# Designing a minibinder against a DNA polymerase III epsilon subunit family protein

This site posed a problem of mixed chemistry. Phenylalanine and leucine side chains lay among acidic residues, basic residues and exposed backbone, so a binder had to cover greasy surface without leaving polar groups stranded beneath it. The target was a DNA polymerase III epsilon subunit family protein from Bacillota, and the binder was a helical miniprotein of 66 residues.

Target sequence: MAYYNQRIHKGKSLIKNISDYTVIDIETTSLDSASGEILEISAIKVKNKQIVDTFSKLIKVNQEIGPFTTNLTGITNEMILNEGEDLIDVLISFSSFIENDIIIGHNVNFDINFLYDSMEENLGEALTNDYIDTLRLSRKILPTLAHHRLDDLIEYFNLNTRNLHRALNDCILTNEVYLNLCNLL

Starting binder: MEARDLAELRAALEARRAAGLPDSSFTREELRSLKYAWLEYPDSPALRAAFRRYGSPDLMRYMEGR

The two are predicted to dock like this:
């Protein structure tokens, strides 16, 4: 038995070379959007292919996070206790940050679906922004590459991973991947 | 999902279970790889079976939810 979620106002997945956008990345307590909670929302705003602003917020969750979540995300229960903000407040701020930008992310349907469901439930608002998935784009541009995970593309393009901020690391590297993929168009 | 990619994932999970490795020994890179495989192939029965056969209870709670 399956529950059907239509997300009827979701934006479109695009394949485009653009210069103005917002890159997102979220961390969650589970990969299942129905039972999981958003722990962290990170984003970078890019204009004329340059980073012009950043967003990074930890979110208070209802239950302690487990060791798999901590190991994968680097987020501890202490960090959530000390720095976690209210979900509704963070979602309002995030919505204001992204505006109507095209959203970019790696395997970004995960992030979009989680955010869509959370914003619908908590704000009564639809996340309608169109999006570009660097996973989808990389498969089109680099079809002979064996794997297209973010870490594989970081290695392929020989991207610098040193001295990156924990929360924004994947956003910044996803942006570098996007820029490099666009150069191969 | 290509058969080679599934076989590699299954072998990695199987090896960890056979060695009795604790969940705390997963590297972040291993967990990211498992996460991406889970999300990238939502309709793969073979992938789901490999996770259920060789995954730990805690891994499966993270992947599938409560």
């Amino acid at each position: 038995m399956a529950y059907y979620n239509q997300r009827i106002h979701k934006g479109k997945s695009l394949i485009k070379n653009i210069s103005d956008y917002t890159v997102i990345d979220i961390e969650t307590t589970s990969l299942d959007s129905a039972s999981g909670e958003i722990l962290e929302i990170s984003a970078i705003k890019v204009k004329n292919k340059q980073i012009v602003d950043t967003f990074s917020k930890l979110i208070k969750v209802n239950q302690e996070i487990g060791p798999f979540t901590t190991n994968l995300t680097g987020i501890t229960n202490e960090m959530i206790l000390n720095e976690g903000e209210d979900l509704i407040d963070v979602l309002i701020s995030f919505s204001s940050f992204i505006e109507n930008d095209i959203i970019i992310g790696h395997n970004v349907n995960f992030d979009i679906n989680f955010l869509y469901d959370s914003m619908e439930e908590n704000l009564g608002e639809a996340l309608t922004n169109d999006y570009i998935d660097t996973l989808r784009l990389s498969r089109k541009i680099l079809p002979t590459l064996a794997h297209h995970r973010l870490d594989d593309l970081i290695e392929y393009f020989n991207l610098n991973t040193r001295n990156l901020h924990r929360a924004l690391n994947d956003c910044i590297l996803t942006n570098e991947v996007y820029l490099n993929l666009c150069n191969l168009l | 999902m290509e058969a080679r990619d599934l076989a590699e994932l299954r072998a990695a999970l199987e090896a960890r279970r056979a060695a009795g490795l604790p969940d705390s020994s997963f590297t972040r890179e291993e967990l990211r790889s498992l996460k991406y495989a889970w999300l990238e192939y939502p309709d793969s029965p073979a992938l789901r079976a490999a996770f259920r056969r060789y995954g730990s209870p805690d891994l499966m709670r993270y992947m599938e939810g409560r």

All structures and effects of sequence changes described here were computed, not measured.

In the starting model, binder helices 2 and 4 and the loop before helix 2 faced the target. They met a helical patch bearing target F68, N71 and L72, a loop running through target T29, S30 and L31, and a charged region around target R149, D151 and D170.

## 1. E64->Y

The complex bearing E64->Y, in binder helix 4, was predicted to be tighter than with the starting design. The glutamate had only grazed target S30 and D32, and the tyrosine remained at the fringe of D32. Removing a negative charge near that aspartate may have helped, although the ring found no substantial contact.

Elsewhere, binder E40 gained a salt bridge to target R149, while binder S33 lost its hydrogen bond to that arginine. The edit was carried forward.

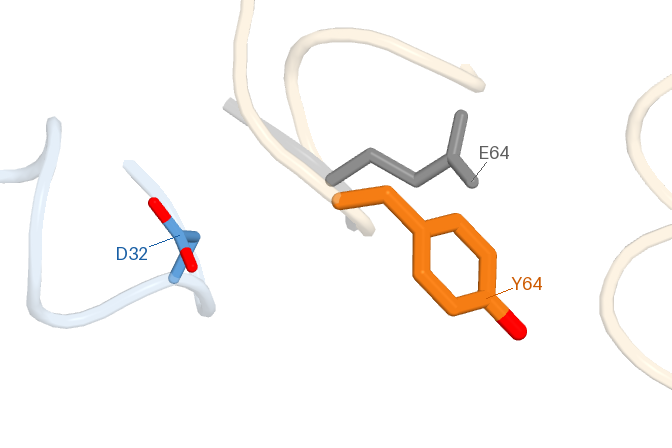
E64->Y beside target D32, with the old side chain in gray, the new one in orange and target residues in blue. Only one of the repeated predictions is pictured each time, with dashes for its possible hydrogen bonds; the discussion ignores those that don't recur across predictions.

## 2. R32->K/M63->F

Our calculations indicated that R32->K/M63->F, in helices 2 and 4 respectively, disfavored complex formation. The arginine had lain against target L72 and formed salt bridges with target D151 and D170, whereas lysine kept only the bridge to D151. Phenylalanine at binder position 63 touched target L31, as methionine had.

Arginine's broad guanidinium group can span carboxylates more readily than lysine's compact amine, which plausibly explained the loss. The edits were not tested separately, and both were dropped.

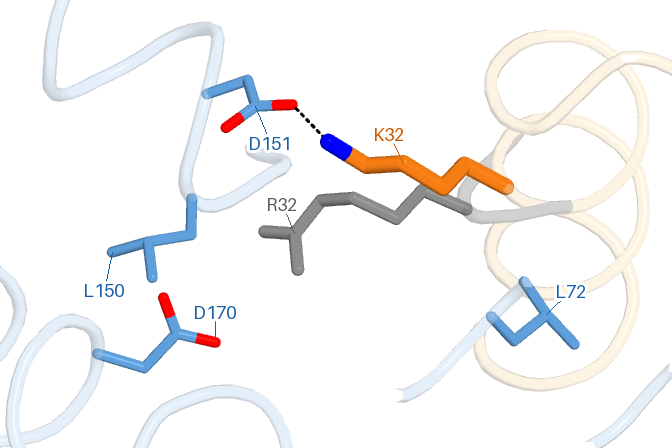
R32->K among target L72, L150, D151 and D170.

## 3. R61->M

Carrying R61->M in helix 4, the binder was predicted to bind worse than the running best. The arginine had been only marginally in contact with target S30. The methionine variant hydrogen-bonded to S30 through its backbone, which required no particular side chain.

Farther away, binder S24 lost its backbone hydrogen bond to target N71, and binder R28 stopped packing against target L72. The local contacts did not explain the decline. R61 was retained.

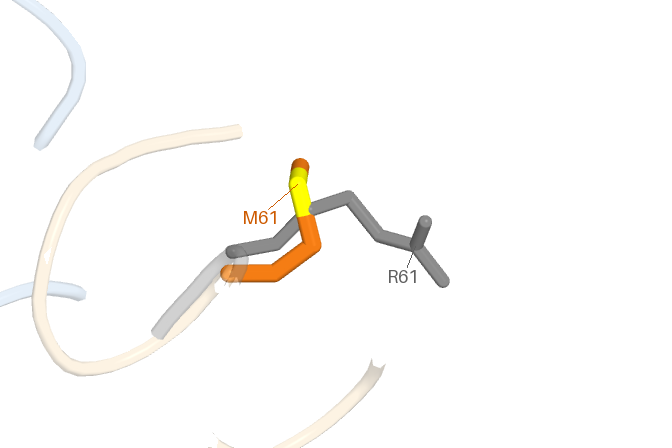
R61->M, with no target residue close enough to be drawn.

## 4. Y62->L/G65->R

With Y62->L/G65->R, in helix 4 and the loop after it, predicted engagement with the target faded sharply. The tyrosine had rested against target T29, S30, L31 and F68, with its backbone hydrogen-bonded to S30 and L31. The glycine had lain at the edge of target S30, D32 and S35.

The variant could not be placed reliably on the target, so its contacts were unknown. Leucine may have underfilled the ring's space, or arginine may have crowded a spot suited to glycine. Neither edit was kept.

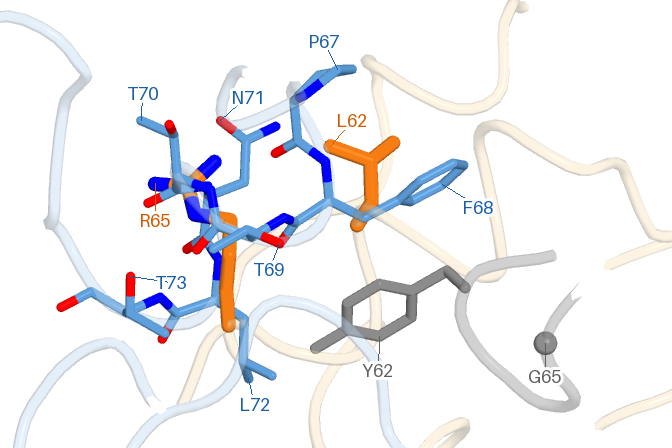
Y62->L/G65->R laid onto the earlier design's pose, near target P67, F68, T69, T70, N71, L72 and T73.

## 5. L31->A

L31->A in binder helix 2 was expected to raise affinity for the target. The leucine had contacted target F68, N71 and L72, and alanine still reached F68 and L72. Binder L34 now also packed against target F68, while binder D23 moved from F68 to target P67 and gained a backbone hydrogen bond to target N71.

A methyl group apparently sufficed here, and the smaller side chain may have let its neighbors settle around the target's phenylalanine. A31 joined Y64 in the running best.

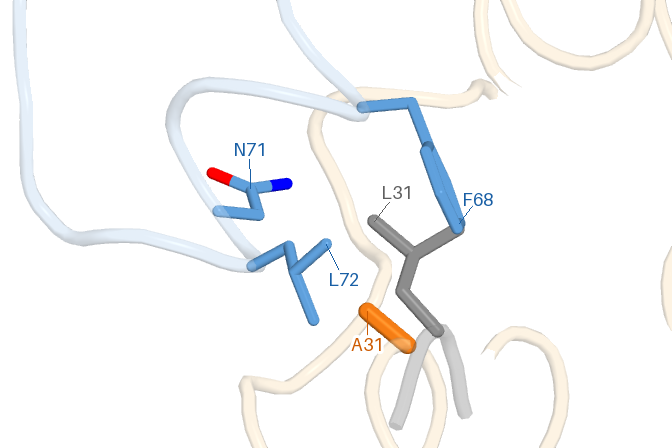
L31->A facing target F68, N71 and L72.

## 6. R28->Q

The modelled complex bearing R28->Q, in helix 2, was likely no different in strength from the running best. Arginine had hydrogen-bonded to the backbone of target L72, and glutamine did the same. A neutral amide can donate such a bond, so the positive charge seemed dispensable. The running best kept R28.

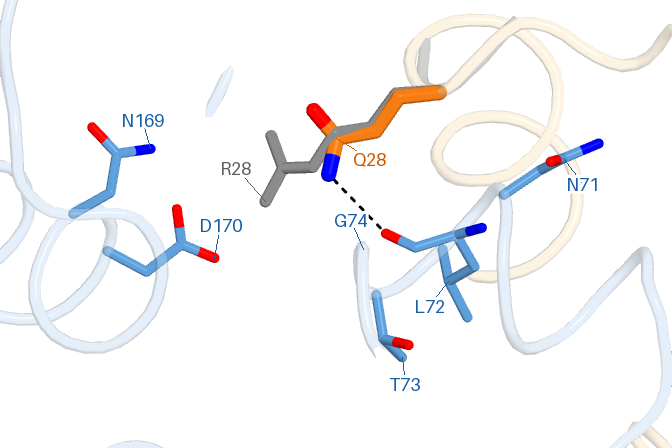
R28->Q near target N71, L72, T73, G74, N169 and D170.

## 7. D58->E/Y62->R

Our calculations indicated that D58->E/Y62->R, both in helix 4, strongly disfavored complex formation. The aspartate had touched target G66 and hydrogen-bonded to the backbone of target F68. The longer glutamate extended this bonding to the backbones of target G66 and T69.

Arginine at binder position 62 kept the backbone hydrogen bonds to target S30 and L31 and added bonds to target T28, but lacked the tyrosine's packing against target S30, L31, T69 and L72. New polar contacts may have been a poor exchange for a well-enclosed ring, although this pair could not assign the blame. The variant was discarded.

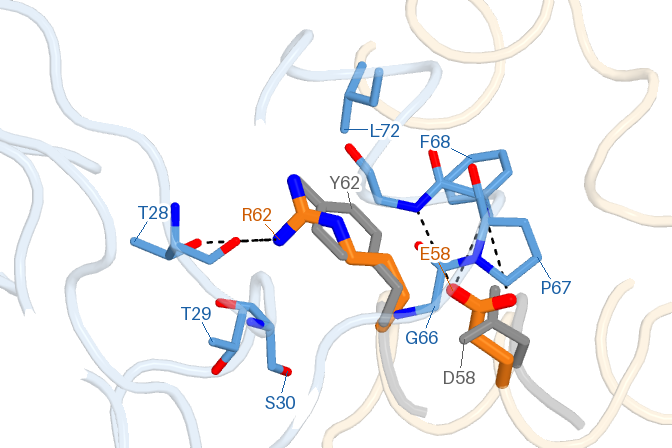
D58->E/Y62->R with target T28, T29, S30, G66, P67, F68, T69 and L72.

## 8. D23->F/K35->L

Carrying D23->F/K35->L, in the loop before helix 2 and in that helix, the binder was predicted to bind far worse than the running best. The aspartate had touched target P67 and hydrogen-bonded through its backbone to target N71, while phenylalanine found no lasting partner. Leucine preserved the lysine's packing against target L31 and L72.

Binder L39 also lost contact with target F110. The extra hydrophobicity bought little new packing and may have disturbed the loop, but neither edit was isolated. Both were dropped.

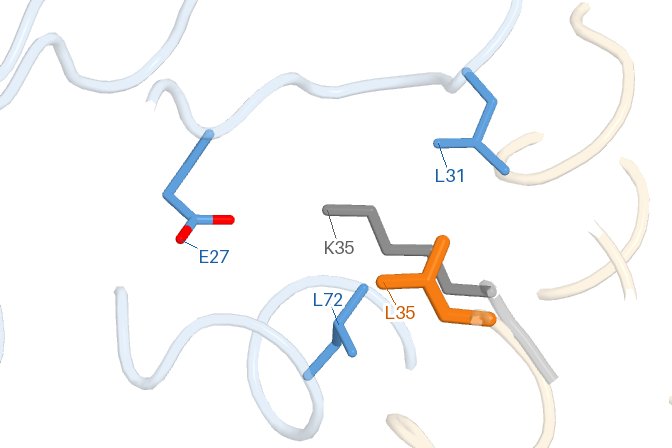
K35->L beside target E27, L31 and L72.

## 9. R28->H

With R28->H in helix 2, predicted engagement with the target remained steady. Histidine kept the arginine's hydrogen bond to the backbone of target L72 and added one to the backbone of target N71. The additional bond brought no evident benefit, suggesting a permissive position. R28 stayed.

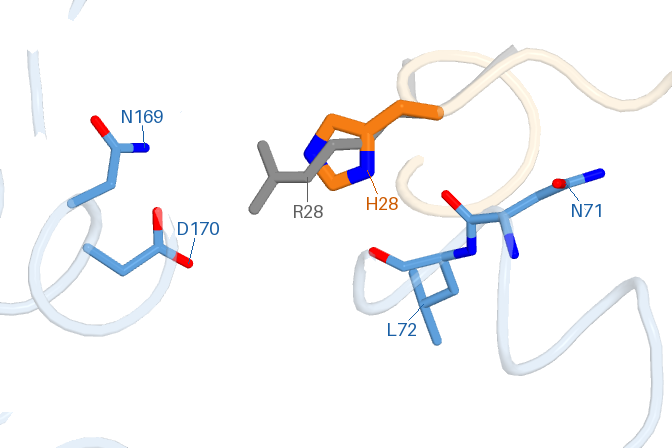
R28->H near target N71, L72, N169 and D170.

## 10. D58->E/L59->V

D58->E/L59->V in helix 4 was expected to raise affinity for the target. Where aspartate had bonded only to the backbone of target F68, glutamate hydrogen-bonded to the backbones of target G66, F68 and T69 and to the T69 side chain. It also packed against F68 as well as G66. Valine maintained the leucine's contact with F68.

Backbone amides at the start of a helix are natural partners for a carboxylate, and glutamate's extra methylene probably improved its reach, though valine may also have contributed. The gain came despite binder D23 losing its contacts with target P67 and N71. Both edits were carried forward.

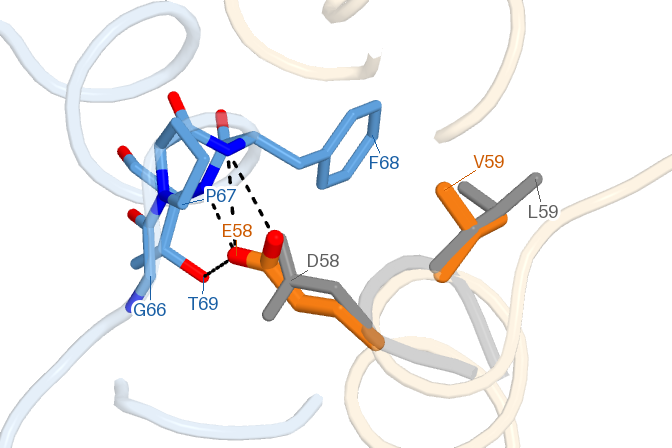
D58->E/L59->V against target G66, P67, F68 and T69.

## 11. A31->Y/R32->Y

The complex bearing A31->Y/R32->Y, in helix 2, was predicted to be much looser than with the running best. Alanine had contacted target F68 and L72, but its replacement touched only L72. At binder position 32, a hydrogen bond to target D170 replaced the arginine's salt bridges to D151 and D170 and its packing against L72.

The variant added bulk where trimming had helped and removed a positive charge facing acidic residues. Either change could have been costly, and neither was kept.

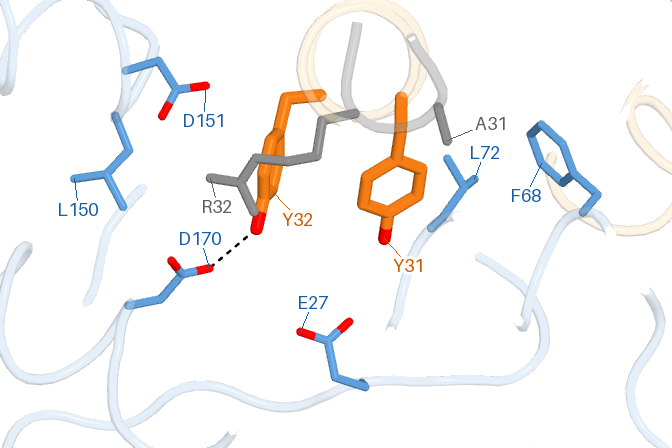
A31->Y/R32->Y among target E27, F68, L72, L150, D151 and D170.

## 12. F26->A

Our calculations indicated that F26->A, in the loop before helix 2, disfavored complex formation. Alanine retained the backbone hydrogen bond to target N71 but lost the phenylalanine's packing against target F68. Binder E58 also lost hydrogen bonds to target G66 and T69.

The ring probably both covered F68 and helped steady the surrounding interface. F26 was retained.

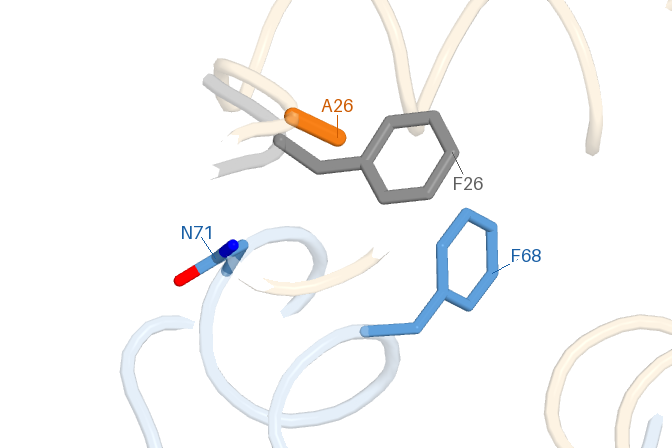
F26->A beside target F68 and N71.

## 13. Y62->R

Carrying Y62->R alone in helix 4, the binder was predicted to bind far worse than the running best. Arginine again bonded to target T28 and preserved the backbone bonds to target S30 and L31. It packed against target T29, L31 and F68, but lost the tyrosine's packing with target S30, T69 and L72.

This edit was therefore sufficient for a large loss, and probably accounted for that of variant 7. A flexible, charged chain seemed ill suited to a space filled by a flat aromatic ring. Y62 stayed.

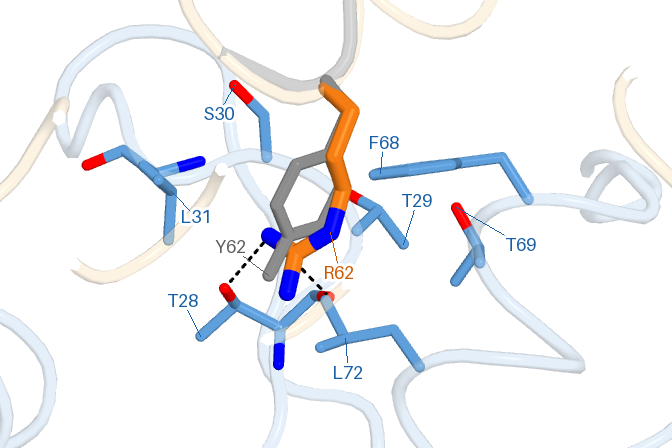
Y62->R among target T28, T29, S30, L31, F68, T69 and L72.

## 14. R28->W

With R28->W in helix 2, predicted engagement with the target held steady. In the current running best, the arginine formed a salt bridge with target D170. Tryptophan gave this up, instead packing against target L72 and hydrogen-bonding to its backbone.

Glutamine, histidine and tryptophan had all been tolerated, and all could donate a hydrogen bond. Neither charge nor size seemed decisive. R28 remained in place.

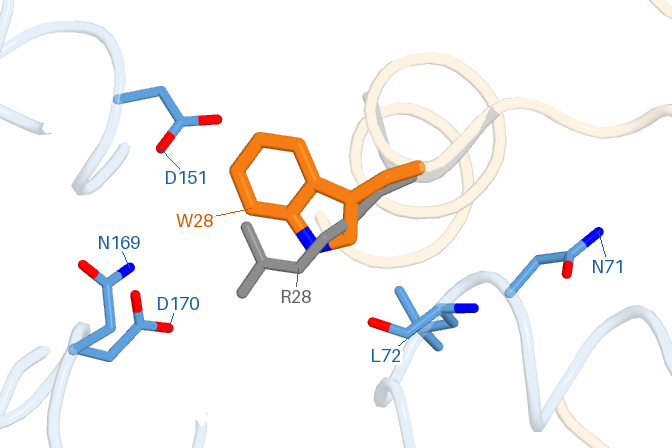
R28->W near target N71, L72, D151, N169 and D170.

## 15. L34->I

L34->I in helix 2 was expected to lower affinity for the target. Both isomers packed against target F68, but in the variant binder M63 lost contact with F68, and binder E58 lost its hydrogen bond to the side chain of target T69.

Isoleucine branches closer to the backbone and may have displaced its neighbors, suggesting that shape mattered as well as hydrophobicity. L34 was kept.

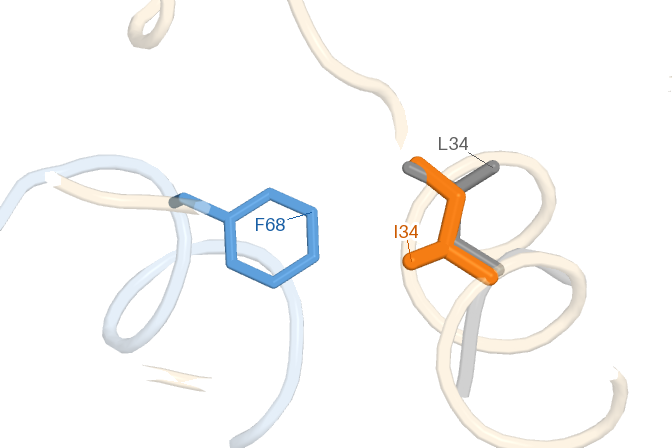
L34->I against target F68.

## 16. K35->M

The modelled complex bearing K35->M, in helix 2, was likely about as tight as with the running best. Methionine packed against target L31 and L72 just as lysine had, suggesting that lysine served mainly through its hydrocarbon stem.

This made lost charge at binder position 35 a less likely explanation for variant 8, leaving D23->F or leucine's branched shape as candidates. K35 stayed.

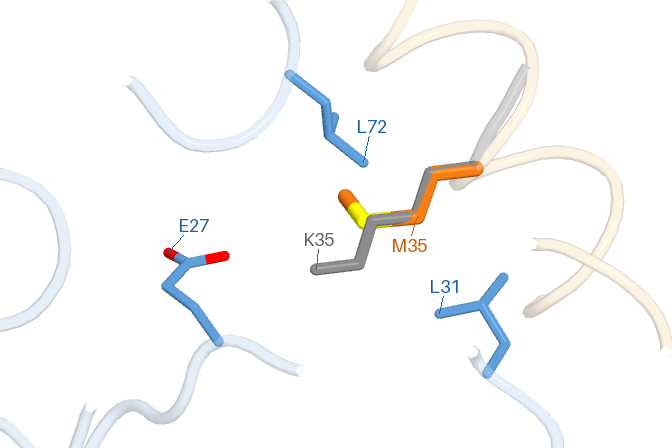
K35->M beside target E27, L31 and L72.

## 17. E40->Q

Our calculations indicated that E40->Q, in helix 2, was neutral toward complex formation. The glutamate had hydrogen-bonded to target H147, and had both packed against and formed a salt bridge with target R149. Glutamine kept only a glancing contact with H147.

These interactions apparently contributed little, perhaps because water competes well for such polar groups. The running best was unchanged.

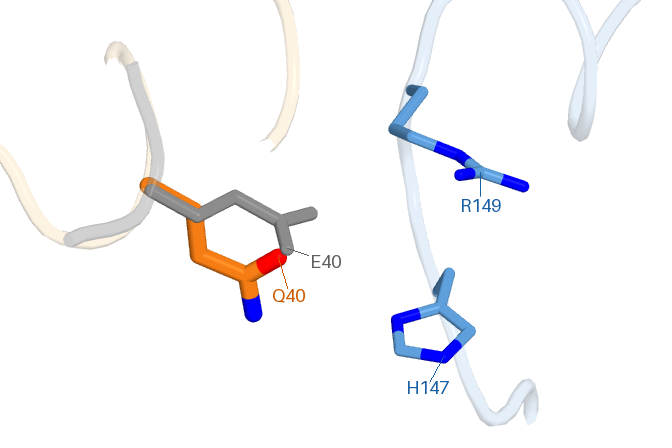
E40->Q near target H147 and R149.

## The final design

The best design overall was variant 10, which combined L31->A/D58->E/L59->V/E64->Y. It was predicted to bind far better than the starting design, and its interface was modelled with confidence.

Final binder: MEARDLAELRAALEARRAAGLPDSSFTREEARSLKYAWLEYPDSPALRAAFRRYGSPEVMRYMYGR

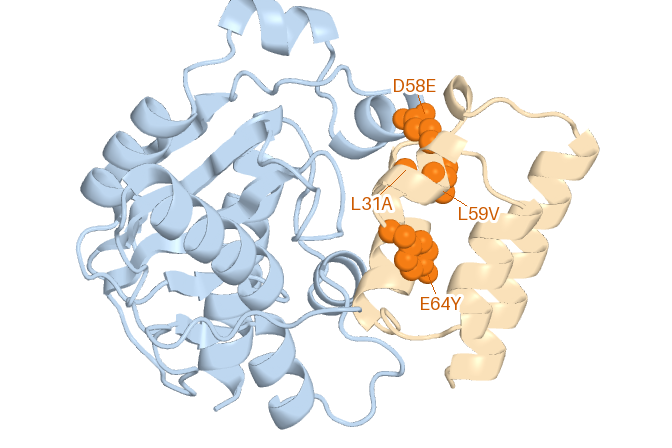
The final complex, with the target in pale blue, the binder in pale orange and side chains that differ from the start as orange spheres.

## What this target wants

The predictions favored close, well-shaped packing around target F68 and L72. On the binder, that meant an aromatic ring at position 26, a small residue at 31 and leucine rather than isoleucine at 34. Binder Y62 appeared especially important, linking this patch to the target's T29–L31 loop.

Among polar contacts, the predictions favored binder R32 facing target D151 and D170, and binder E58, alongside V59, reaching the backbone of target G66, F68 and T69. Both preferences rested on paired edits. Tyrosine was preferred to glutamate at binder position 64, near target D32, and arginine to methionine at 61, for unclear reasons. Binder position 28 accepted varied hydrogen-bond donors, 35 accepted methionine, and 40 did not need its charge.

The predictions argued against arginine at binder position 62 and against trimming the ring at 26. Paired edits also counselled caution with tyrosines at 31 and 32, added hydrophobicity at 23 and 35, and Y62->L/G65->R. Extra hydrogen bonds did not reliably improve predicted binding, especially when they came at the expense of packing.